A binder for this site on the Entomoplasmatales dihydrofolate reductase faces a mixed chemical problem: greasy side chains lie among charged groups and loops with exposed backbone. It must cover the grease while giving partners to the polar groups it buries.

The target sequence: MIKLVWAQSMNGVIAKDNNLPWNIKEEMQHFVKTTINHDVLMGRKTWDSLYQKPLKHRKNIVLSHQKNLQLPEGVLLISDLNNFIKPYQNSSKELIVIGGREVFDLVLPYADELIVSYIKDNYVGDIYAPNINSDEWHSTSVEPHLLFDVVTYVRNS

The starting minibinder, 81 residues long: SFRFRYVDALADAPPLVFRAYELFMAFRNAGGAAYSSRRIREVIAATERALASLPDTEENAELREALRDMLDELRRELRSR

Predicted structure:
Amino acid sequence: MIKLVWAQSMNGVIAKDNNLPWNIKEEMQHFVKTTINHDVLMGRKTWDSLYQKPLKHRKNIVLSHQKNLQLPEGVLLISDLNNFIKPYQNSSKELIVIGGREVFDLVLPYADELIVSYIKDNYVGDIYAPNINSDEWHSTSVEPHLLFDVVTYVRNS
Amino acid sequence: SFRFRYVDALADAPPLVFRAYELFMAFRNAGGAAYSSRRIREVIAATERALASLPDTEENAELREALRDMLDELRRELRSR
């Protein structure tokens, strides 16, 4: 089971200067609840934004071709995405992909679910969410909140 | 990002602490230079009140670390004036 998880503005922004342009406590709670106790895959730029502090109670996995990348104990470095994801394909074992945009694009062809927070405003940003093709994906649930909605998508059959 | 590094702690932060974080992020997003020394001192005071509100316990250790990092950045900006 491979899931992509992100938050975006109404105009599709997911980052500005390697930060989120919003601060919504309930959305932070959703991110923690969705990712905690899971294997979490991220790119090097997303890992850099943690400043060497792994997300607690999650197996942190960093996708990078930098073989000399120094990582704390317990953080897994991978460079071969296609081989790494095989145990999660057609399995109840979950992999949660948290970004950035390049890693979303690489994993999207293999994803089973997309879990997207839609922030109820427009923001200026420099990185945008992947397009969700309605020929390939349909929504199965909407969880409403005051400042955002969480929409879950599954792949069309 | 500061948010991402401390997301676990911030997700459960008490209102006073989360408010201090919001004020800090407004300062940071403005680039610091847009803030007067008086406004920076106001954010410092709010952050100090938030830190004082948290008992020095293992449960609060990450939130207290986040608040100290915020103070260090704010004080560094104020000293550069």

All structures and outcomes here come from computation, and none from an assay. Each mutant is made from the best design so far and compared with it.

Problem: In the binder's first helix, Val7 rests against target Met28 and Phe31, and Leu10 against Met28. Characterise the predicted binding outcome of p.Val7Ile/p.Leu10Glu.

Solution: Greatly impaired binding. The model finds no reliable pose. A charge beside methionine may be costly, or isoleucine may crowd the site.

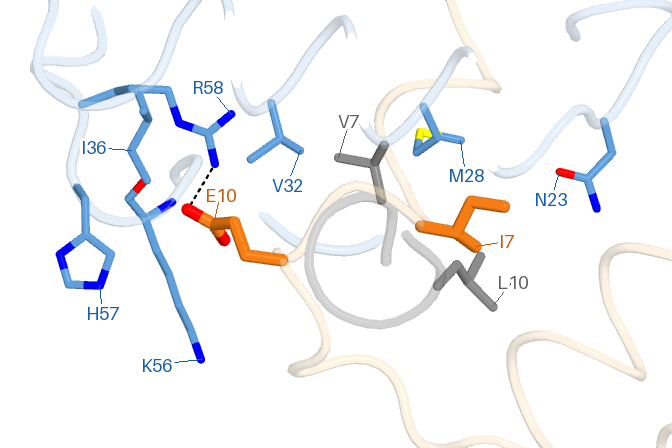
Changes p.Val7Ile/p.Leu10Glu near target Met28 and Val32, with old side chains gray, new ones orange and target residues blue. Each close-up shows one of several predicted models, with close polar atoms joined by dashes; the text follows the consensus of the predictions, so the two can differ.

Problem: Binder Leu10 leans on target Met28. Is binding predicted to be tighter or looser after p.Leu10Phe alone?

Solution: Much looser, with no convincing placement. Phenylalanine is also hydrophobic, so shape probably matters here as well as greasiness.

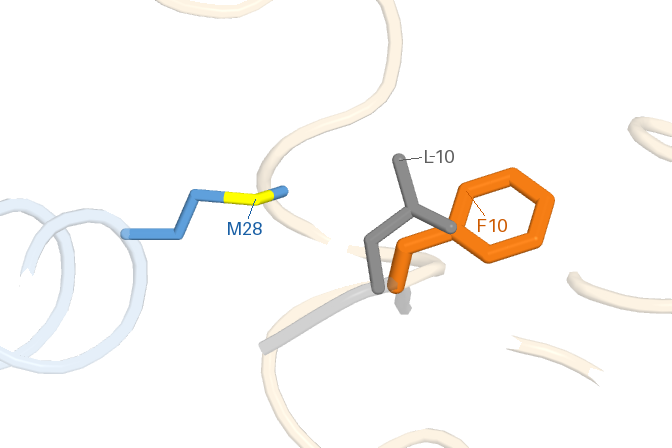
Change p.Leu10Phe beside target Met28.

Problem: Binder Asp12, ending the first helix, grazes target Lys25 and Gln29, while the backbone of loop residue Ala13 hydrogen-bonds to Lys25. Can you tell me whether p.Asp12Glu/p.Ala13Ile improves or worsens modelled binding?

Solution: Worsens it greatly, leaving the pose uncertain. Branched isoleucine might distort the turn, though the two changes cannot be separated.

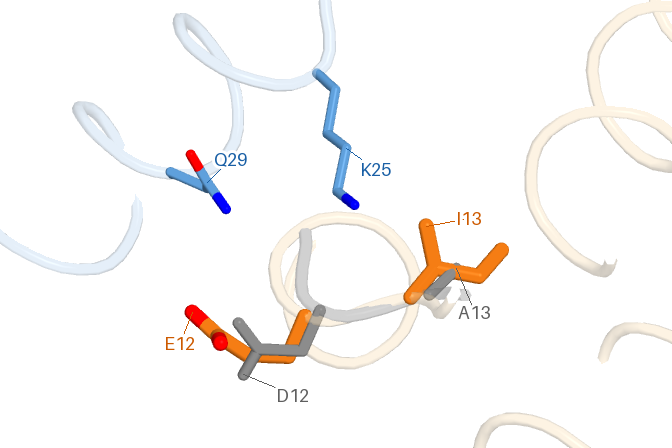
Changes p.Asp12Glu/p.Ala13Ile near target Lys25 and Gln29.

Problem: Binder Asn29, in the second helix, and Leu51, in the third, have no lasting contact with the target. Can p.Asn29Arg/p.Leu51Tyr be regarded as beneficial for predicted engagement?

Solution: Yes, and both changes are carried forward. Arg29 lies against target Pro21 and Trp22 and hydrogen-bonds to Asn23 and the backbone of Leu20 and Trp22. Binder Phe18 also reaches Asn23, while binder Tyr51 stays out of contact. Arginine's reach and multiple donors suit an exposed loop, making it the likelier contributor, although it is not tested alone.

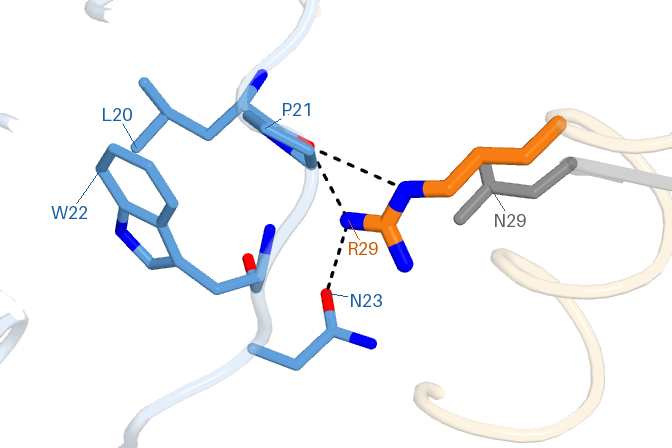
Change p.Asn29Arg with target Leu20, Pro21, Trp22 and Asn23.

Problem: Binder Arg3, in the first helix, touches target Leu20 and Met28 and forms a salt bridge with Glu27. Briefly: p.Arg3Glu and predicted binding?

Solution: Improves it, and the change is kept. The bridge goes, but Glu3 nestles against target Asn19 and Leu20 and hydrogen-bonds to the Leu20 backbone, while binder Glu22 meets Asn23. This fit to the loop apparently outweighs the lost charge pair.

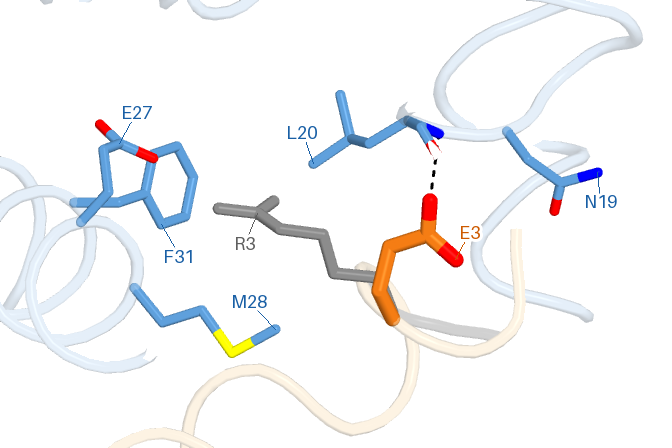
Change p.Arg3Glu near target Asn19, Leu20, Glu27 and Met28.

Problem: Binder Phe4, in the first helix, sits among target Phe31, Thr46, Leu50 and Ile98, and binder Leu10 meets Met28. How would p.Phe4Leu/p.Leu10Met change modelled engagement?

Solution: It weakens engagement greatly. Leu4 retains target Phe31 and Leu50, Met10 only skims Lys25 and Met28, and binder Ser1 loses its backbone bond to target Ser49. Two hydrophobic contacts shrink together, so this mutant cannot tell us which matters.

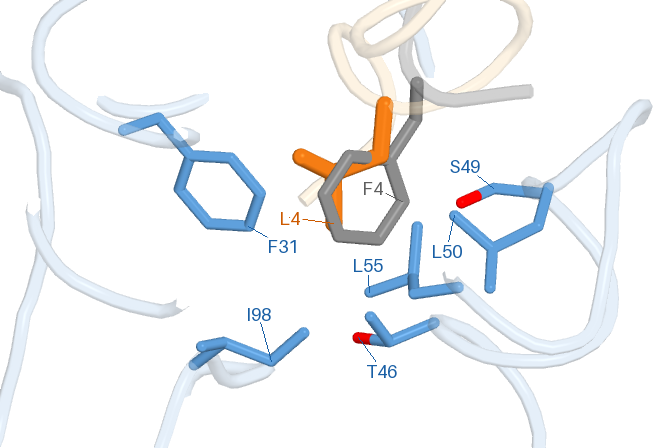
Change p.Phe4Leu among target Phe31, Thr46, Leu50 and Ile98.

Problem: In the binder's second helix, Phe18 covers target Asn23, Lys25 and Met28. In its fourth, Glu62 forms salt bridges with target Lys53 and Lys56. Characterise the predicted outcome of p.Phe18Trp/p.Glu62Pro.

Solution: Greatly impaired binding. Trp18 keeps the old partners and adds target Ile24, but Pro62 trades both bridges for contact with target Tyr51 and Gln52. Binder Arg5 and Tyr6 gain contacts, while Ser1, Tyr21 and Glu22 lose some. The missing charge and proline's strain on a helix are plausible causes, without clearing tryptophan.

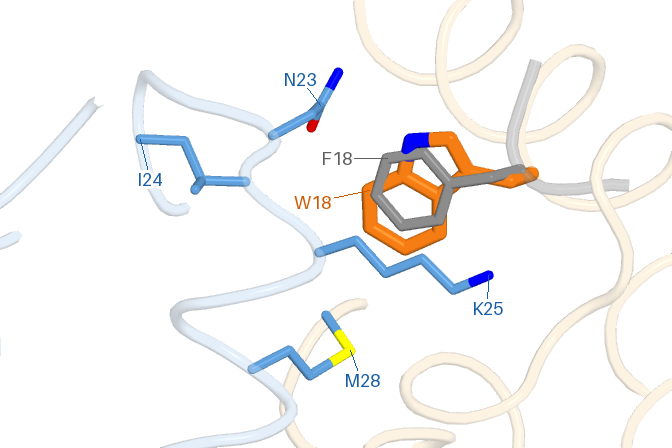
Change p.Phe18Trp with target Asn23, Ile24, Lys25 and Met28.

Problem: Binder Phe4 occupies the target's Phe31 pocket, and binder Glu62 pairs with its two lysines. Is tighter or looser binding expected after p.Phe4Ala/p.Glu62Arg?

Solution: Much looser, and no dependable pose emerges. Alanine probably leaves a cavity, and arginine would face like charges; either could suffice.

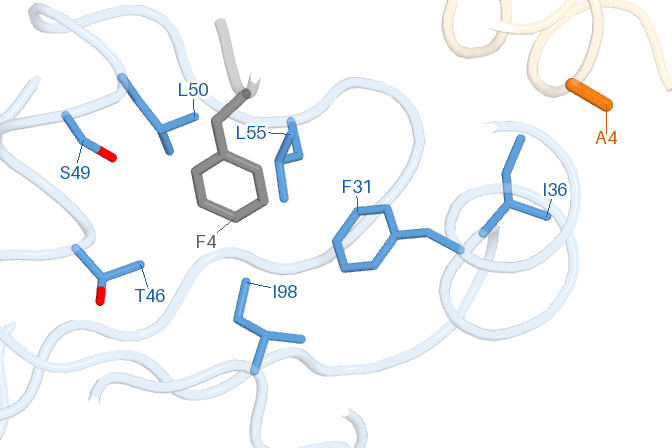
Change p.Phe4Ala, laid onto the earlier design's pose, near target Phe31, Leu50 and Ile98.

Problem: One helical turn from Phe4 and its pocket, binder Asp8 forms a salt bridge with target Arg58. Can you tell me whether p.Phe4Trp/p.Asp8Glu improves or worsens predicted binding?

Solution: Worsens it greatly. Trp4 contacts target Phe31 and Leu50, and Glu8 merely brushes Val32, Ile36, Lys56 and Arg58. The bridge disappears although the charge remains, suggesting that the longer acid or the bulkier ring upsets its geometry.

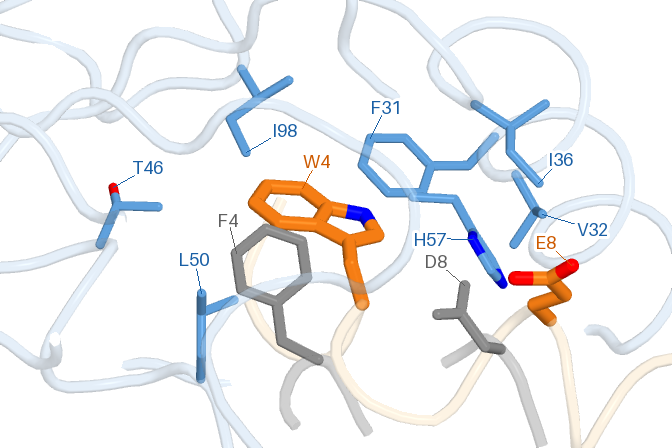
Changes p.Phe4Trp/p.Asp8Glu near target Phe31, Val32, Ile36 and Leu50.

Problem: Binder Phe2, in the first helix, grazes target Asn19, and binder Phe18 covers Asn23, Lys25 and Met28. Can p.Phe2Leu/p.Phe18Tyr be regarded as beneficial in the model?

Solution: No, it is strongly detrimental. Leu2 remains peripheral. Tyr18 hydrogen-bonds to target Asn23 and the Lys25 backbone but leaves Met28. The new bonds may not repay that loss, or Phe2 may support the binder's fold.

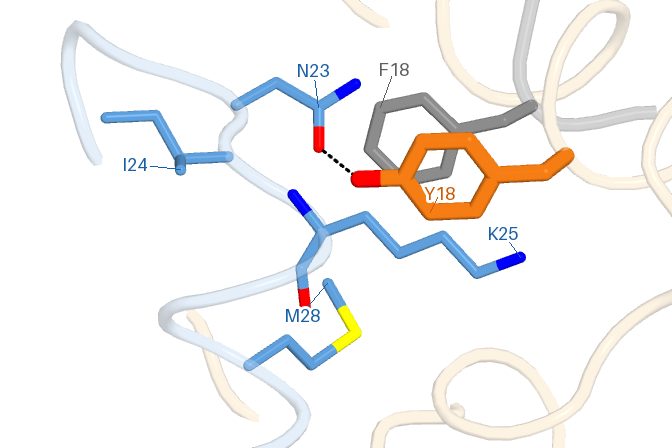
Change p.Phe18Tyr with target Asn23, Lys25 and Met28.

Problem: Binder Val7 now touches target Met28, Phe31 and Val32. Briefly: p.Val7Ala and predicted binding?

Solution: Impairs it severely. Ala7 loses all three partners and has only a glancing contact with target Gln52. Valine's two methyl groups probably help seat the helix on this hydrophobic patch.

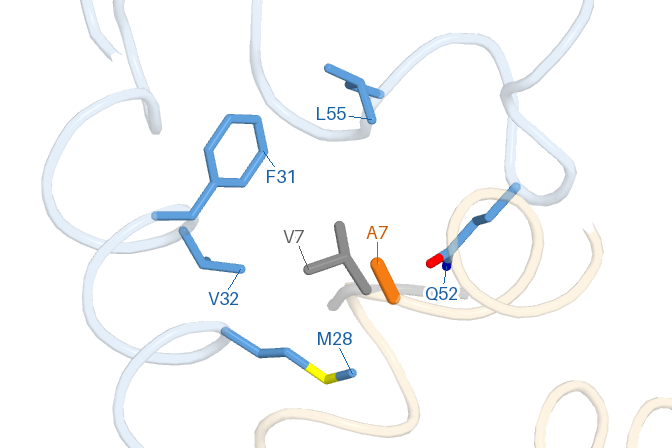
Change p.Val7Ala with target Met28, Phe31, Val32 and Gln52.

Problem: Binder Phe4 lies by target Phe31 and Leu50, and binder Asp8 pairs with Arg58. How would p.Phe4Trp/p.Asp8Arg change predicted engagement?

Solution: It weakens engagement greatly, and the model cannot settle on a pose. Arg8 would be expected to repel target Arg58, perhaps adding to crowding from tryptophan.

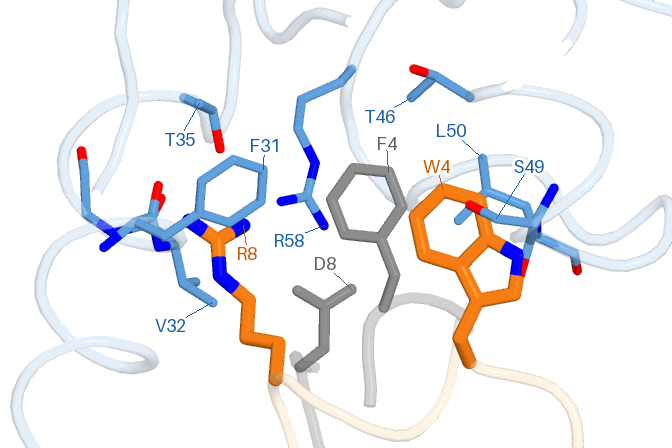
Changes p.Phe4Trp/p.Asp8Arg, laid onto the earlier design's pose, near target Phe31, Leu50 and Arg58.

Problem: Binder Leu10 touches target Met28, and binder Arg29 grips the loop from Leu20 to Asn23. Characterise the computed binding outcome of p.Leu10Phe/p.Arg29His.

Solution: Greatly impaired binding, with no trustworthy pose. Histidine is probably too short to reproduce arginine's bonds, but p.Leu10Phe is already damaging alone, so this says little about position 29.

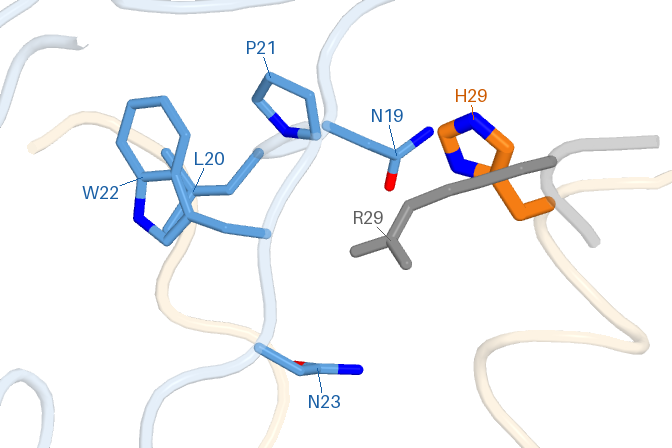
Change p.Arg29His beside the target loop from Asn19 to Asn23.

Problem: Binder Glu3 touches target Asn19 and bonds to the Leu20 backbone, and the binder's Ala13 backbone bonds to target Lys25. Tighter or looser predicted binding after p.Glu3Asp/p.Ala13Leu?

Solution: Much looser, and the placement is unresolved. Aspartate may fall short of the loop, or a larger residue at position 13 may again disturb the turn.

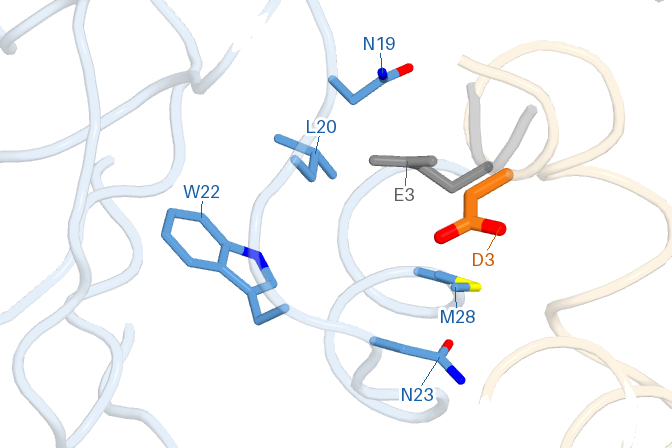
Change p.Glu3Asp near target Asn19 and Leu20.

Problem: Binder Asp8 pairs with target Arg58, while binder Glu65, in the fourth helix, just reaches Lys53. Can you tell me whether p.Asp8Gly/p.Glu65Asp improves or worsens modelled binding?

Solution: Worsens it greatly, with no firm pose. Glycine cannot form the bridge and tends to loosen helices, so it is the likelier cause.

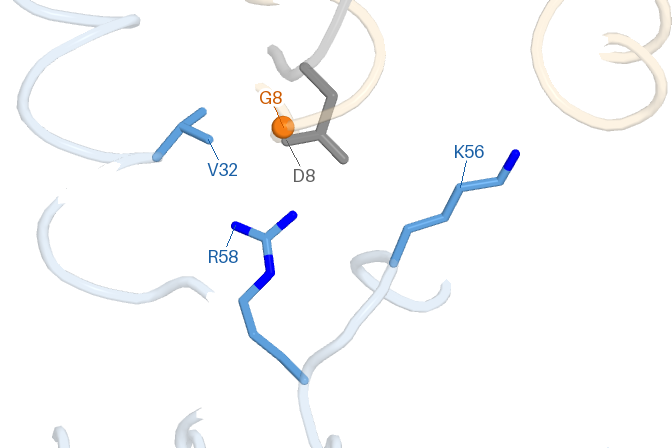
Change p.Asp8Gly near target Val32, Lys56 and Arg58.

Problem: Next to Phe4 in its pocket, binder Arg5 lies along target Leu50, Tyr51 and the like-charged Lys53, hydrogen-bonding to the backbone of the first two. Can p.Phe4His/p.Arg5Asp be regarded as beneficial for predicted engagement?

Solution: No, it is strongly detrimental, and no credible pose remains. Aspartate would complement the lysine but lacks arginine's reach and donors, and polar histidine probably suits the pocket poorly.

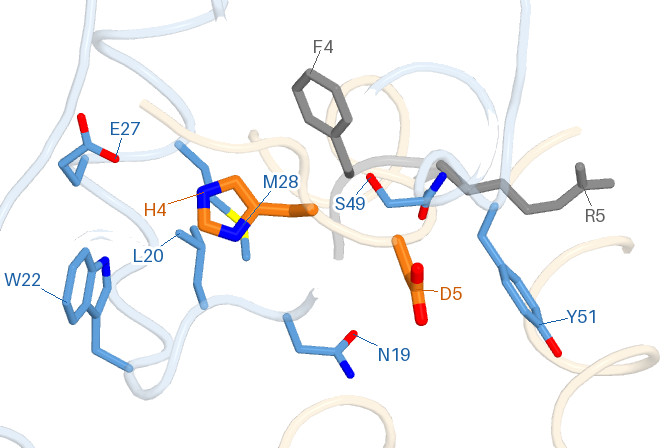
Changes p.Phe4His/p.Arg5Asp near target Met28, Ser49 and Tyr51.

Problem: Binder Phe4 contacts target Phe31, Thr46, Leu50 and Ile98, while binder Thr47, in the third helix, has no persistent target contact. Briefly: p.Phe4Leu/p.Thr47Val and predicted binding?

Solution: Improves it, and both changes are kept. Leu4 fits against target Phe31, Leu50 and Leu55, and the binder's Arg5 backbone gains a hydrogen bond to Lys53. Val47 stays off the interface but might steady the fold. Since p.Phe4Leu/p.Leu10Met fares badly, either Met10 is responsible there or Val47 helps here.

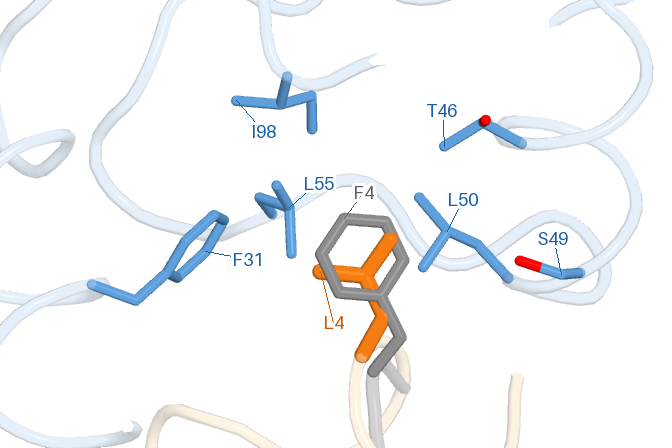
Change p.Phe4Leu among target Phe31, Leu50 and Leu55.

The best design overall carries p.Arg3Glu/p.Phe4Leu/p.Asn29Arg/p.Thr47Val/p.Leu51Tyr. It has a confidently modelled interface and is predicted to bind far better than the start.

Its sequence: SFELRYVDALADAPPLVFRAYELFMAFRRAGGAAYSSRRIREVIAAVERAYASLPDTEENAELREALRDMLDELRRELRSR

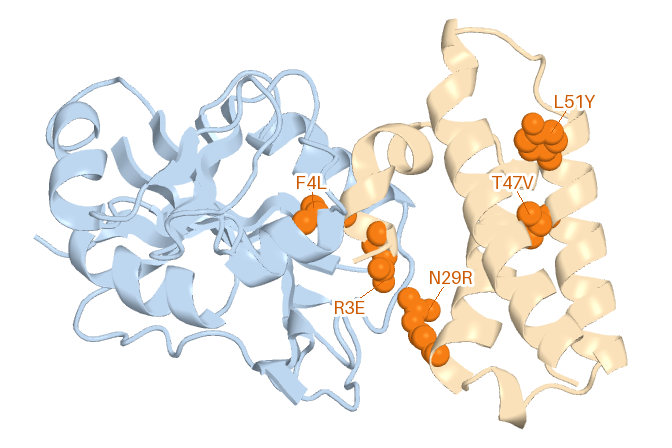
The final complex, with the target pale blue, the binder pale orange and side chains that differ from the start as orange spheres.

For this target, the predictions favor a first helix with closely fitted hydrophobic side chains: binder Leu4 against target Phe31, Leu50 and Leu55, Val7 against Met28, Phe31 and Val32, and Leu10 against Met28, which Phe18 also covers from the second helix. Around that core they favor long polar side chains that reach the target's backbone: binder Glu3 and Arg29 at the Leu20 loop, and Arg5 at Leu50 and Tyr51. The binder's acids Asp8 and Glu62 answer target Arg58 and the pair Lys53 and Lys56, respectively.

The predictions most clearly disfavor alanine at binder position 7 and phenylalanine at 10. Evidence from paired changes also cautions against tiny, polar or oversized residues at 4, bulk at 13, larger rings at 18, and replacing the acids at 8 and 62.